# Side-chain changes in a minibinder against a bacterial methyltransferase

The starting design was a 64-residue minibinder that laid two helices against a bacterial methylated-DNA--protein-cysteine methyltransferase. All structures and outcomes here came from comparing computed models, and none was measured.

Target: MYKLDYASPIGVIEIAGTEHFIASVLFAEREEIVNFPANDTPQLLLDCSTELDEYFKGRRKDFSVLYKLQGTMFQTTVWQALTTVPYGKTASYKEIAQQIENEKAVRAVGMTNSKNVISIIVPCHRIIGKNGKLTGYAGGLWRKQWLLEHELKYSFNLD

Starting binder: SFESLSPGEKRAVLIRGRDELVAEERRVLQSPIREGESEDEAEERWRRGANAVIAAMDALKALA

Here is the predicted structure of the unmutated complex.
């Protein structure tokens, strides 16, 4: 498992993966870059870093890097459904539950959304629900709002 | 009216409108659960507000 850090406007992002797939994209609980590119850093991680940079600069709306969803069949079904929410748009947990044809699973969809380890690329930030409460994962909620505003702004790019 | 504006004036109006809509989305999604409102009712209110902002953004795009 290789790692590479990307310095984003909202914190350090740790990219982890192999030559074949990205395994995680997570905001680190540190301000320091510690995972630098090396001779053996897979091109896929370097490509992921480039795509994230383009995203944060408002130039990229969709990601092309290969990633692997690792979880139960229900979890992977939910995470796959998240990827259908377009850049600059939102959906509710109820809408995702309806989309996966399991309308009674709204709470489980919400829990699965919060367990996403491939931030931004699997767009858990586009799912709205209990956003009026700054509870739980503190760094996640303010970043979620930042990402939503960023995407709405660049959905009508006038620069 | 909008059609009578110069290209530079049109761009300035569109930028201001976009930025105001981004700010409105922030206000909607940061609004607290109201007194007497359930979590489900708050979620529906946030969803309606966010959808209204997105619809307004689409209308603004159509002017461009």

Binder helix 1 followed the target helix carrying Gln145, Glu149, Leu152 and Lys153, and met the target's tail at Phe156 and Leu158. Binder helix 2 crossed the target loops around Lys89 and Lys130 and also reached Phe156. Throughout, residues numbered up to 64 belong to the binder, and higher numbers to the target. Each round was built on, and compared with, the best design so far, called the parent.

## Helix 1 along the target's helix and tail

Round 1 made the change Glu25→Leu, where the glutamate had rested against target Leu152. The variant ranked far higher and became the parent. Leu25 touched both Leu148 and Leu152, while binder Leu29 gained contact with Leu148 and Gln30 hydrogen-bonded to target Gln145. A nonpolar side chain probably suited these two leucines better than a carboxylate, which is costly to remove from water.

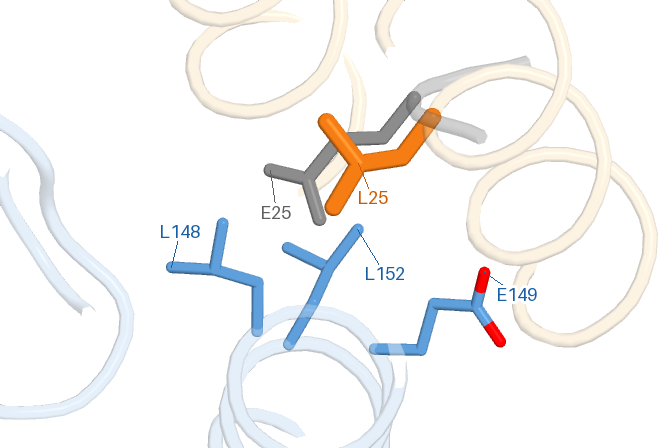
Glu25→Leu beside target Leu148, Glu149 and Leu152, with the old side chain gray, the new one orange and target residues blue. Throughout, dashed lines are the polar contacts of just the one model drawn; the text goes by what most predictions agree on, which may be fewer bonds.

Round 2 combined Arg11→Trp with Leu21→Val. Arg11 had hydrogen-bonded to the backbone of target Leu158, and Leu21 had only grazed Leu152. The pair ranked lower. Both interactions survived and helix 1 gained some packing elsewhere, although the bond from Gln30 to Gln145 disappeared. These contacts did not clearly explain the drop.

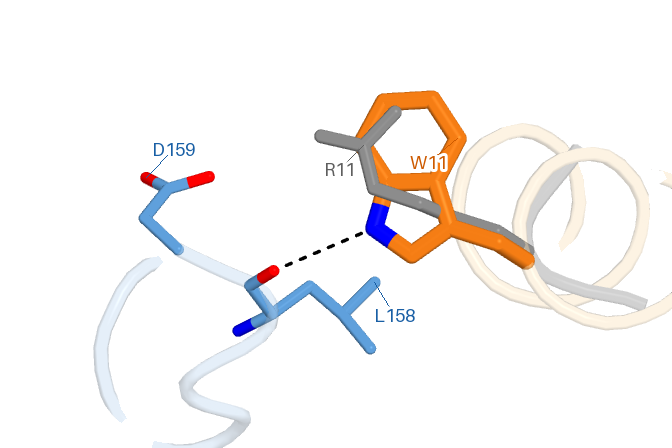
Arg11→Trp near target Leu158 and Asp159.

## Helix 2 beside target Lys89

In round 3, Asp58→Tyr replaced an aspartate that formed a salt bridge with target Lys89. This change was expected to hurt. The tyrosine found no stable partner on the target, so a useful charge pair seemed to have been lost with nothing in return.

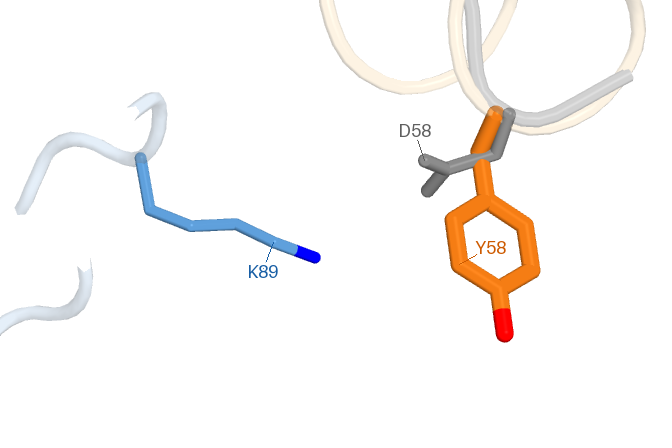
Asp58→Tyr with target Lys89.

## The central patch and the neighboring loop

Round 4 tried Val22→Asn at a valine nestled among target Glu149, Leu152 and Lys153. It ranked far below the parent. Asn22 touched Lys153 and hydrogen-bonded to its backbone but lost the other two neighbors, and the hydrogen bonds from binder Arg18 to Phe156 and Gln30 to Gln145 went too. The new polar bond apparently could not replace valine's compact nonpolar fit.

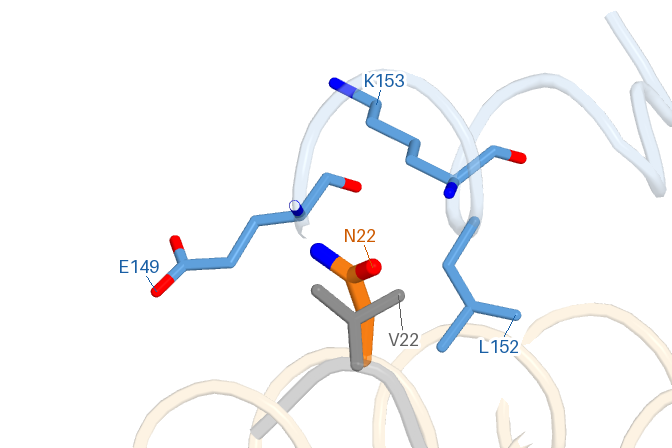
Val22→Asn among target Glu149, Leu152 and Lys153.

Leu29→Tyr and Trp46→Ser came together in round 5. In the parent, Leu29 lay against target Ile128 and Leu148, while Trp46 just brushed Ile128 and Asn131. The combination was expected to hurt badly. Tyr29 kept the same partners, Ser46 made no lasting contact, and binder Arg47 gained one with Ile128. The tyrosine may have been too bulky, or the tryptophan may have supported the binder's own fold, but the two effects could not be separated.

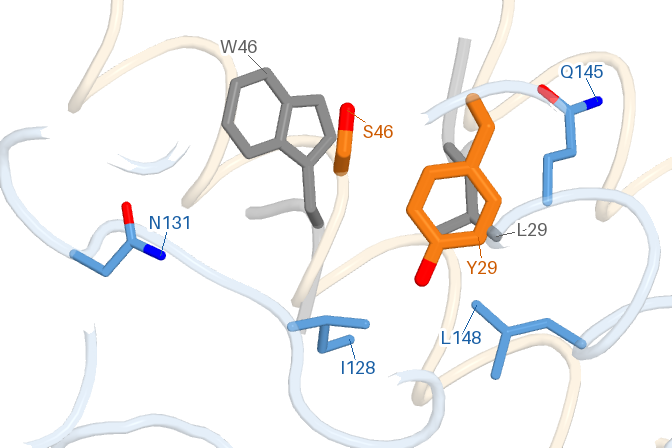
Leu29→Tyr and Trp46→Ser with target Ile128, Asn131, Gln145 and Leu148.

Round 6 paired Val22→Arg, again among target Glu149, Leu152 and Lys153, with Glu43→Tyr, where the glutamate had touched Gly129. The result ranked far lower. The binder could not be placed reliably, which left no contacts to interpret. A long, positive side chain beside Lys153 was a plausible problem, consistent with round 4, though the tyrosine could also have contributed.

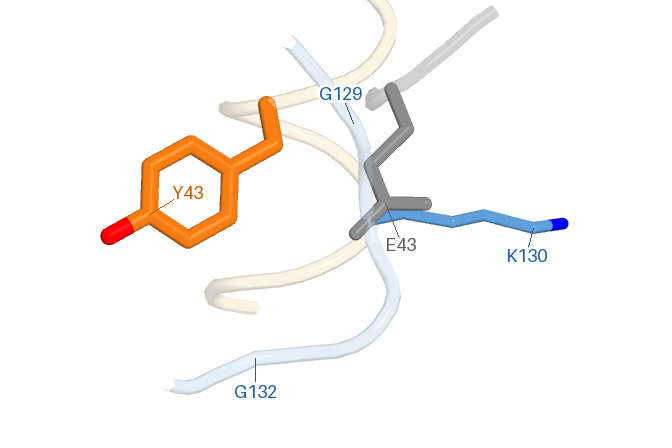
Glu43→Tyr by target Gly129, Lys130 and Gly132.

## Around target Phe156

Round 7 tested Arg18→Trp alone. The arginine had lain against target Lys153 and Phe156, hydrogen-bonded to the Phe156 backbone and formed a salt bridge with Asp159. This variant ranked far lower, and its position on the target was uncertain. Despite the like charge on Lys153, arginine probably anchored the tail through a combination of reach, hydrogen bonding and charge that tryptophan could not supply.

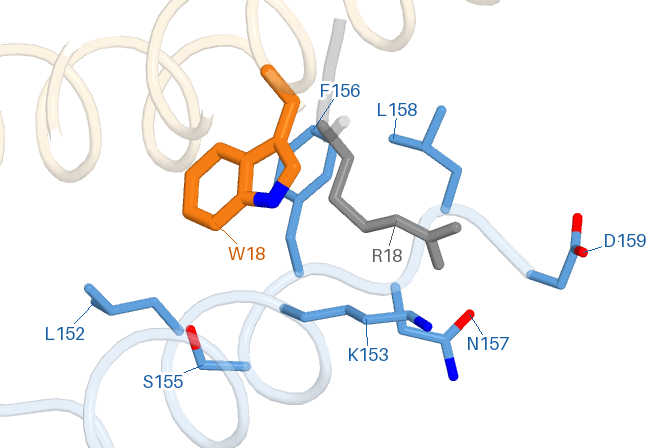
Arg18→Trp with the target's tail region, including Lys153, Phe156 and Asp159.

Round 8 introduced Leu14→Lys at a leucine that touched target Phe156 and Leu158. The change was expected to hurt a great deal. Lys14 kept only Phe156, while binder Leu29 lost Ile128 and Ala64 lost Phe156. Putting a charge against two nonpolar side chains likely disturbed how the whole binder sat.

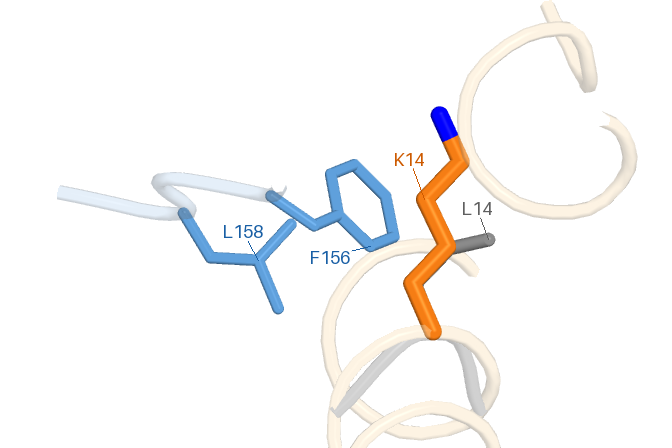
Leu14→Lys next to target Phe156 and Leu158.

In round 9, Leu14→Asp replaced that same leucine, and Glu43→Phe replaced the glutamate beside target Gly129. The design ranked far beneath the parent, with no dependable binding arrangement. This fitted the idea that position 14 tolerated charge poorly, although the phenylalanine's share remained unknown.

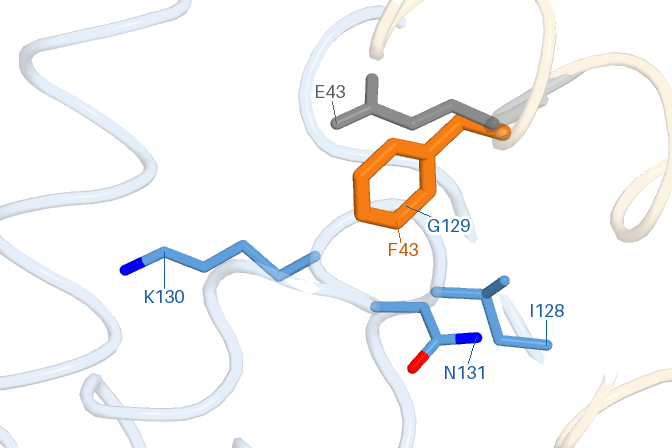
Glu43→Phe, laid onto the earlier design's pose, with target Ile128, Gly129, Lys130 and Asn131.

Round 10 brought Leu21→Glu and Lys61→Val. Leu21 had sat at the fringe of target Leu152, and Lys61 had touched Phe156 while hydrogen-bonding to the Ser155 backbone. Together they ranked much lower. Glu21 stayed peripheral, and Val61 kept Phe156 but lost the hydrogen bond. Binder Arg18 also lost its bond to Phe156, though Arg11 gained a salt bridge with Asp159. A poorer hold on the target's backbone was a possible cause.

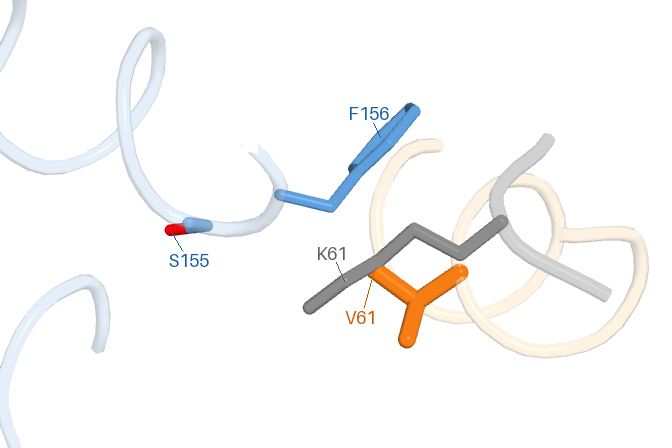
Lys61→Val beside target Ser155 and Phe156.

## Polar contacts with the loops and tail

Round 11 made the change Arg47→Lys, where arginine had formed a salt bridge with target Glu95. The ranking was essentially unchanged, and the parent was kept. Lysine lay against Glu95 and preserved the bridge, suggesting that either positive side chain could do this job.

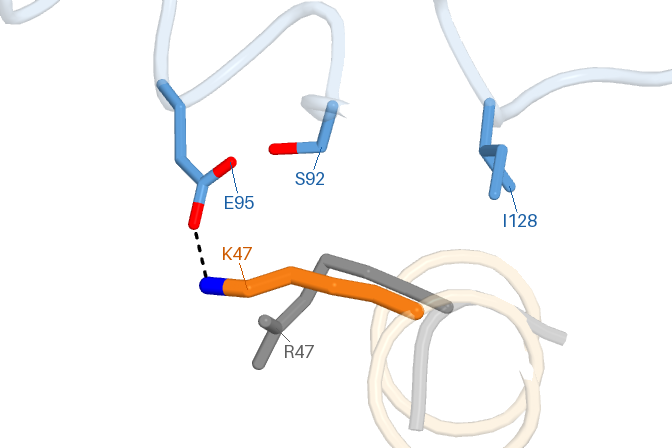
Arg47→Lys with target Ser92, Glu95 and Ile128.

Round 12 joined Ile15→Arg to Glu43→Asp. The isoleucine had touched target Leu158, and the glutamate Gly129. This pair was expected to help, and both changes passed into the new parent. Arg15 hydrogen-bonded to the Leu158 backbone and formed a salt bridge with Asp159, while Asp43 kept Gly129 and added a hydrogen bond to the Lys130 backbone. Elsewhere, binder Arg11 settled against Leu158 and Leu29 lost Ile128. The added polar bonds probably explained the gain, but neither change could be credited alone.

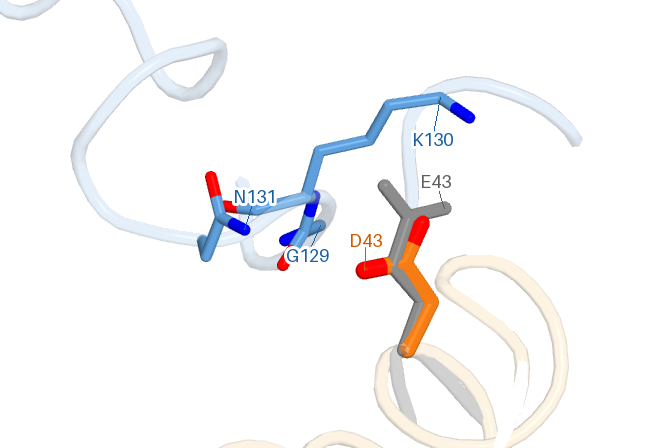
Glu43→Asp by target Gly129, Lys130 and Asn131.

Round 13 combined Arg18→Trp with Ile54→Leu. Arg18 now contacted target Lys153, Phe156, Leu158 and Asp159, and Ile54 leaned on Lys89. The variant ranked far lower and could not be positioned with any certainty. Since the tryptophan had done the same by itself in round 7, it was the likelier cause, and little could be inferred about Leu54.

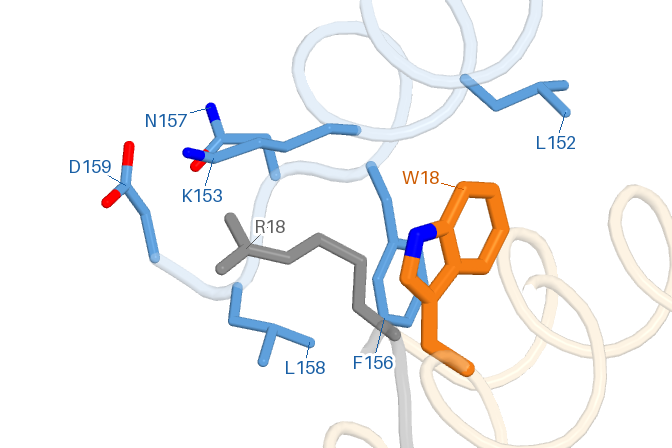
Arg18→Trp amid target Leu152, Lys153, Phe156, Leu158 and Asp159.

## The target helix and its flanks

In round 14, Arg26→Asn replaced an arginine that lay along target Glu149 and formed a salt bridge with it. The swap was expected to hurt severely. Asn26 still touched Glu149 and hydrogen-bonded to it, and binder Arg47 picked up Ile128. A neutral hydrogen bond was apparently a poor substitute for the charge pair here.

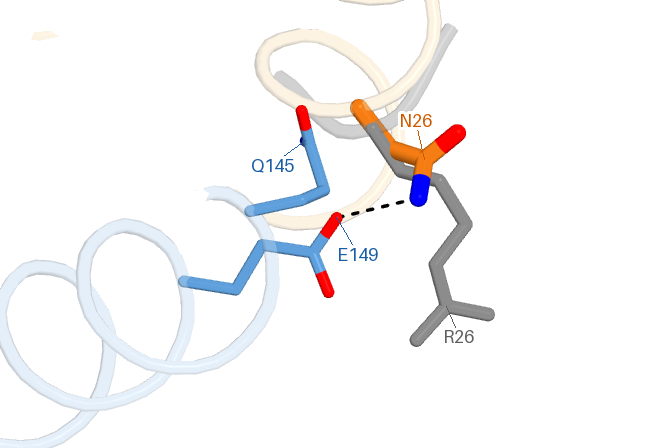
Arg26→Asn facing target Gln145 and Glu149.

Round 15 tried Leu21→Pro and Lys61→Thr, replacing the leucine that skimmed target Leu152 and the lysine that engaged Ser155 and Phe156. It ranked much lower, and no trustworthy placement emerged. Proline lacks the backbone NH that a helix uses for hydrogen bonding and may have distorted helix 1, while threonine was probably too short to reach Ser155.

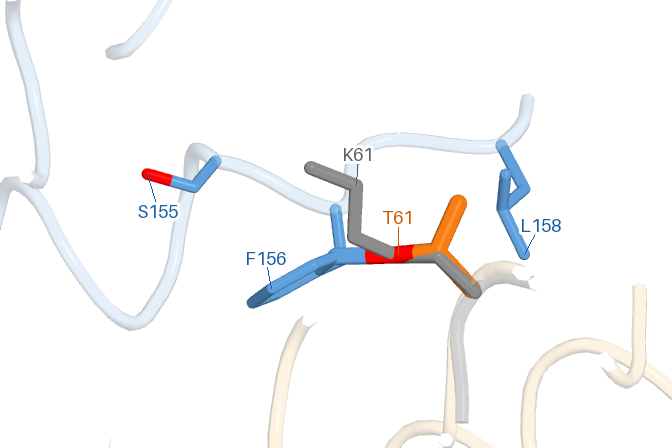
Lys61→Thr near target Ser155, Phe156 and Leu158.

Round 16 made the changes Gln30→Asn and Arg47→Asn. In the parent, Gln30 rested against target Gln145 and Arg47 paired with Glu95. The variant ranked higher, and both changes were kept. Asn30 hydrogen-bonded to Gln145. Asn47 gave up the salt bridge but sat against Ser92 and Ile128, bonding to the backbone of each, and binder Leu29 regained Ile128. The shorter amides may have allowed a closer fit, though their separate contributions were unknown.

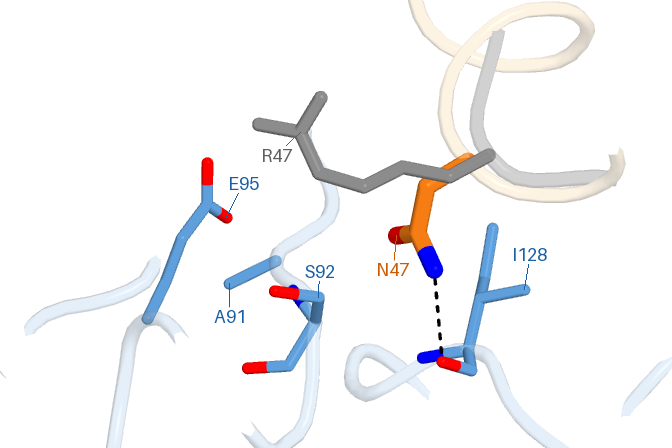
Arg47→Asn with target Ala91, Ser92, Glu95 and Ile128.

## The whole interface

The best design came from round 16 and ranked far higher than the start. It carried Ile15→Arg, Glu25→Leu, Gln30→Asn, Glu43→Asp and Arg47→Asn, and its interface was predicted with confidence.

Final binder: SFESLSPGEKRAVLRRGRDELVAELRRVLNSPIREGESEDEADERWNRGANAVIAAMDALKALA

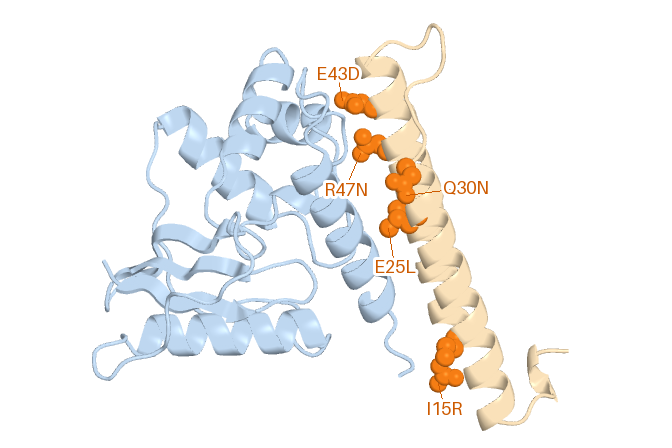
The final complex, with the target pale blue, the binder pale orange and side chains that differ from the start as orange spheres.

The predictions favored a nonpolar strip on binder helix 1, with Leu14 against target Phe156, and Val22, Leu25 and Leu29 along the surface around Leu148 and Leu152. Leucine at position 25 was the only improvement shown in isolation. Around that strip, they favored matched charges: binder Arg18 with target Asp159 and the Phe156 backbone, Arg26 with Glu149, and Asp58 with Lys89.

Paired changes gave less direct support for side chains that could hydrogen-bond to the target's backbone, namely Arg15, Asp43, Asn47 and Lys61, and for Asn30 facing target Gln145.

The models argued against a charge at binder position 14, a polar side chain at 22, and an aromatic or neutral replacement for the salt bridges at 18, 26 and 58. Aromatics at 43 and proline within helix 1 also looked best avoided, although each appeared only alongside another change.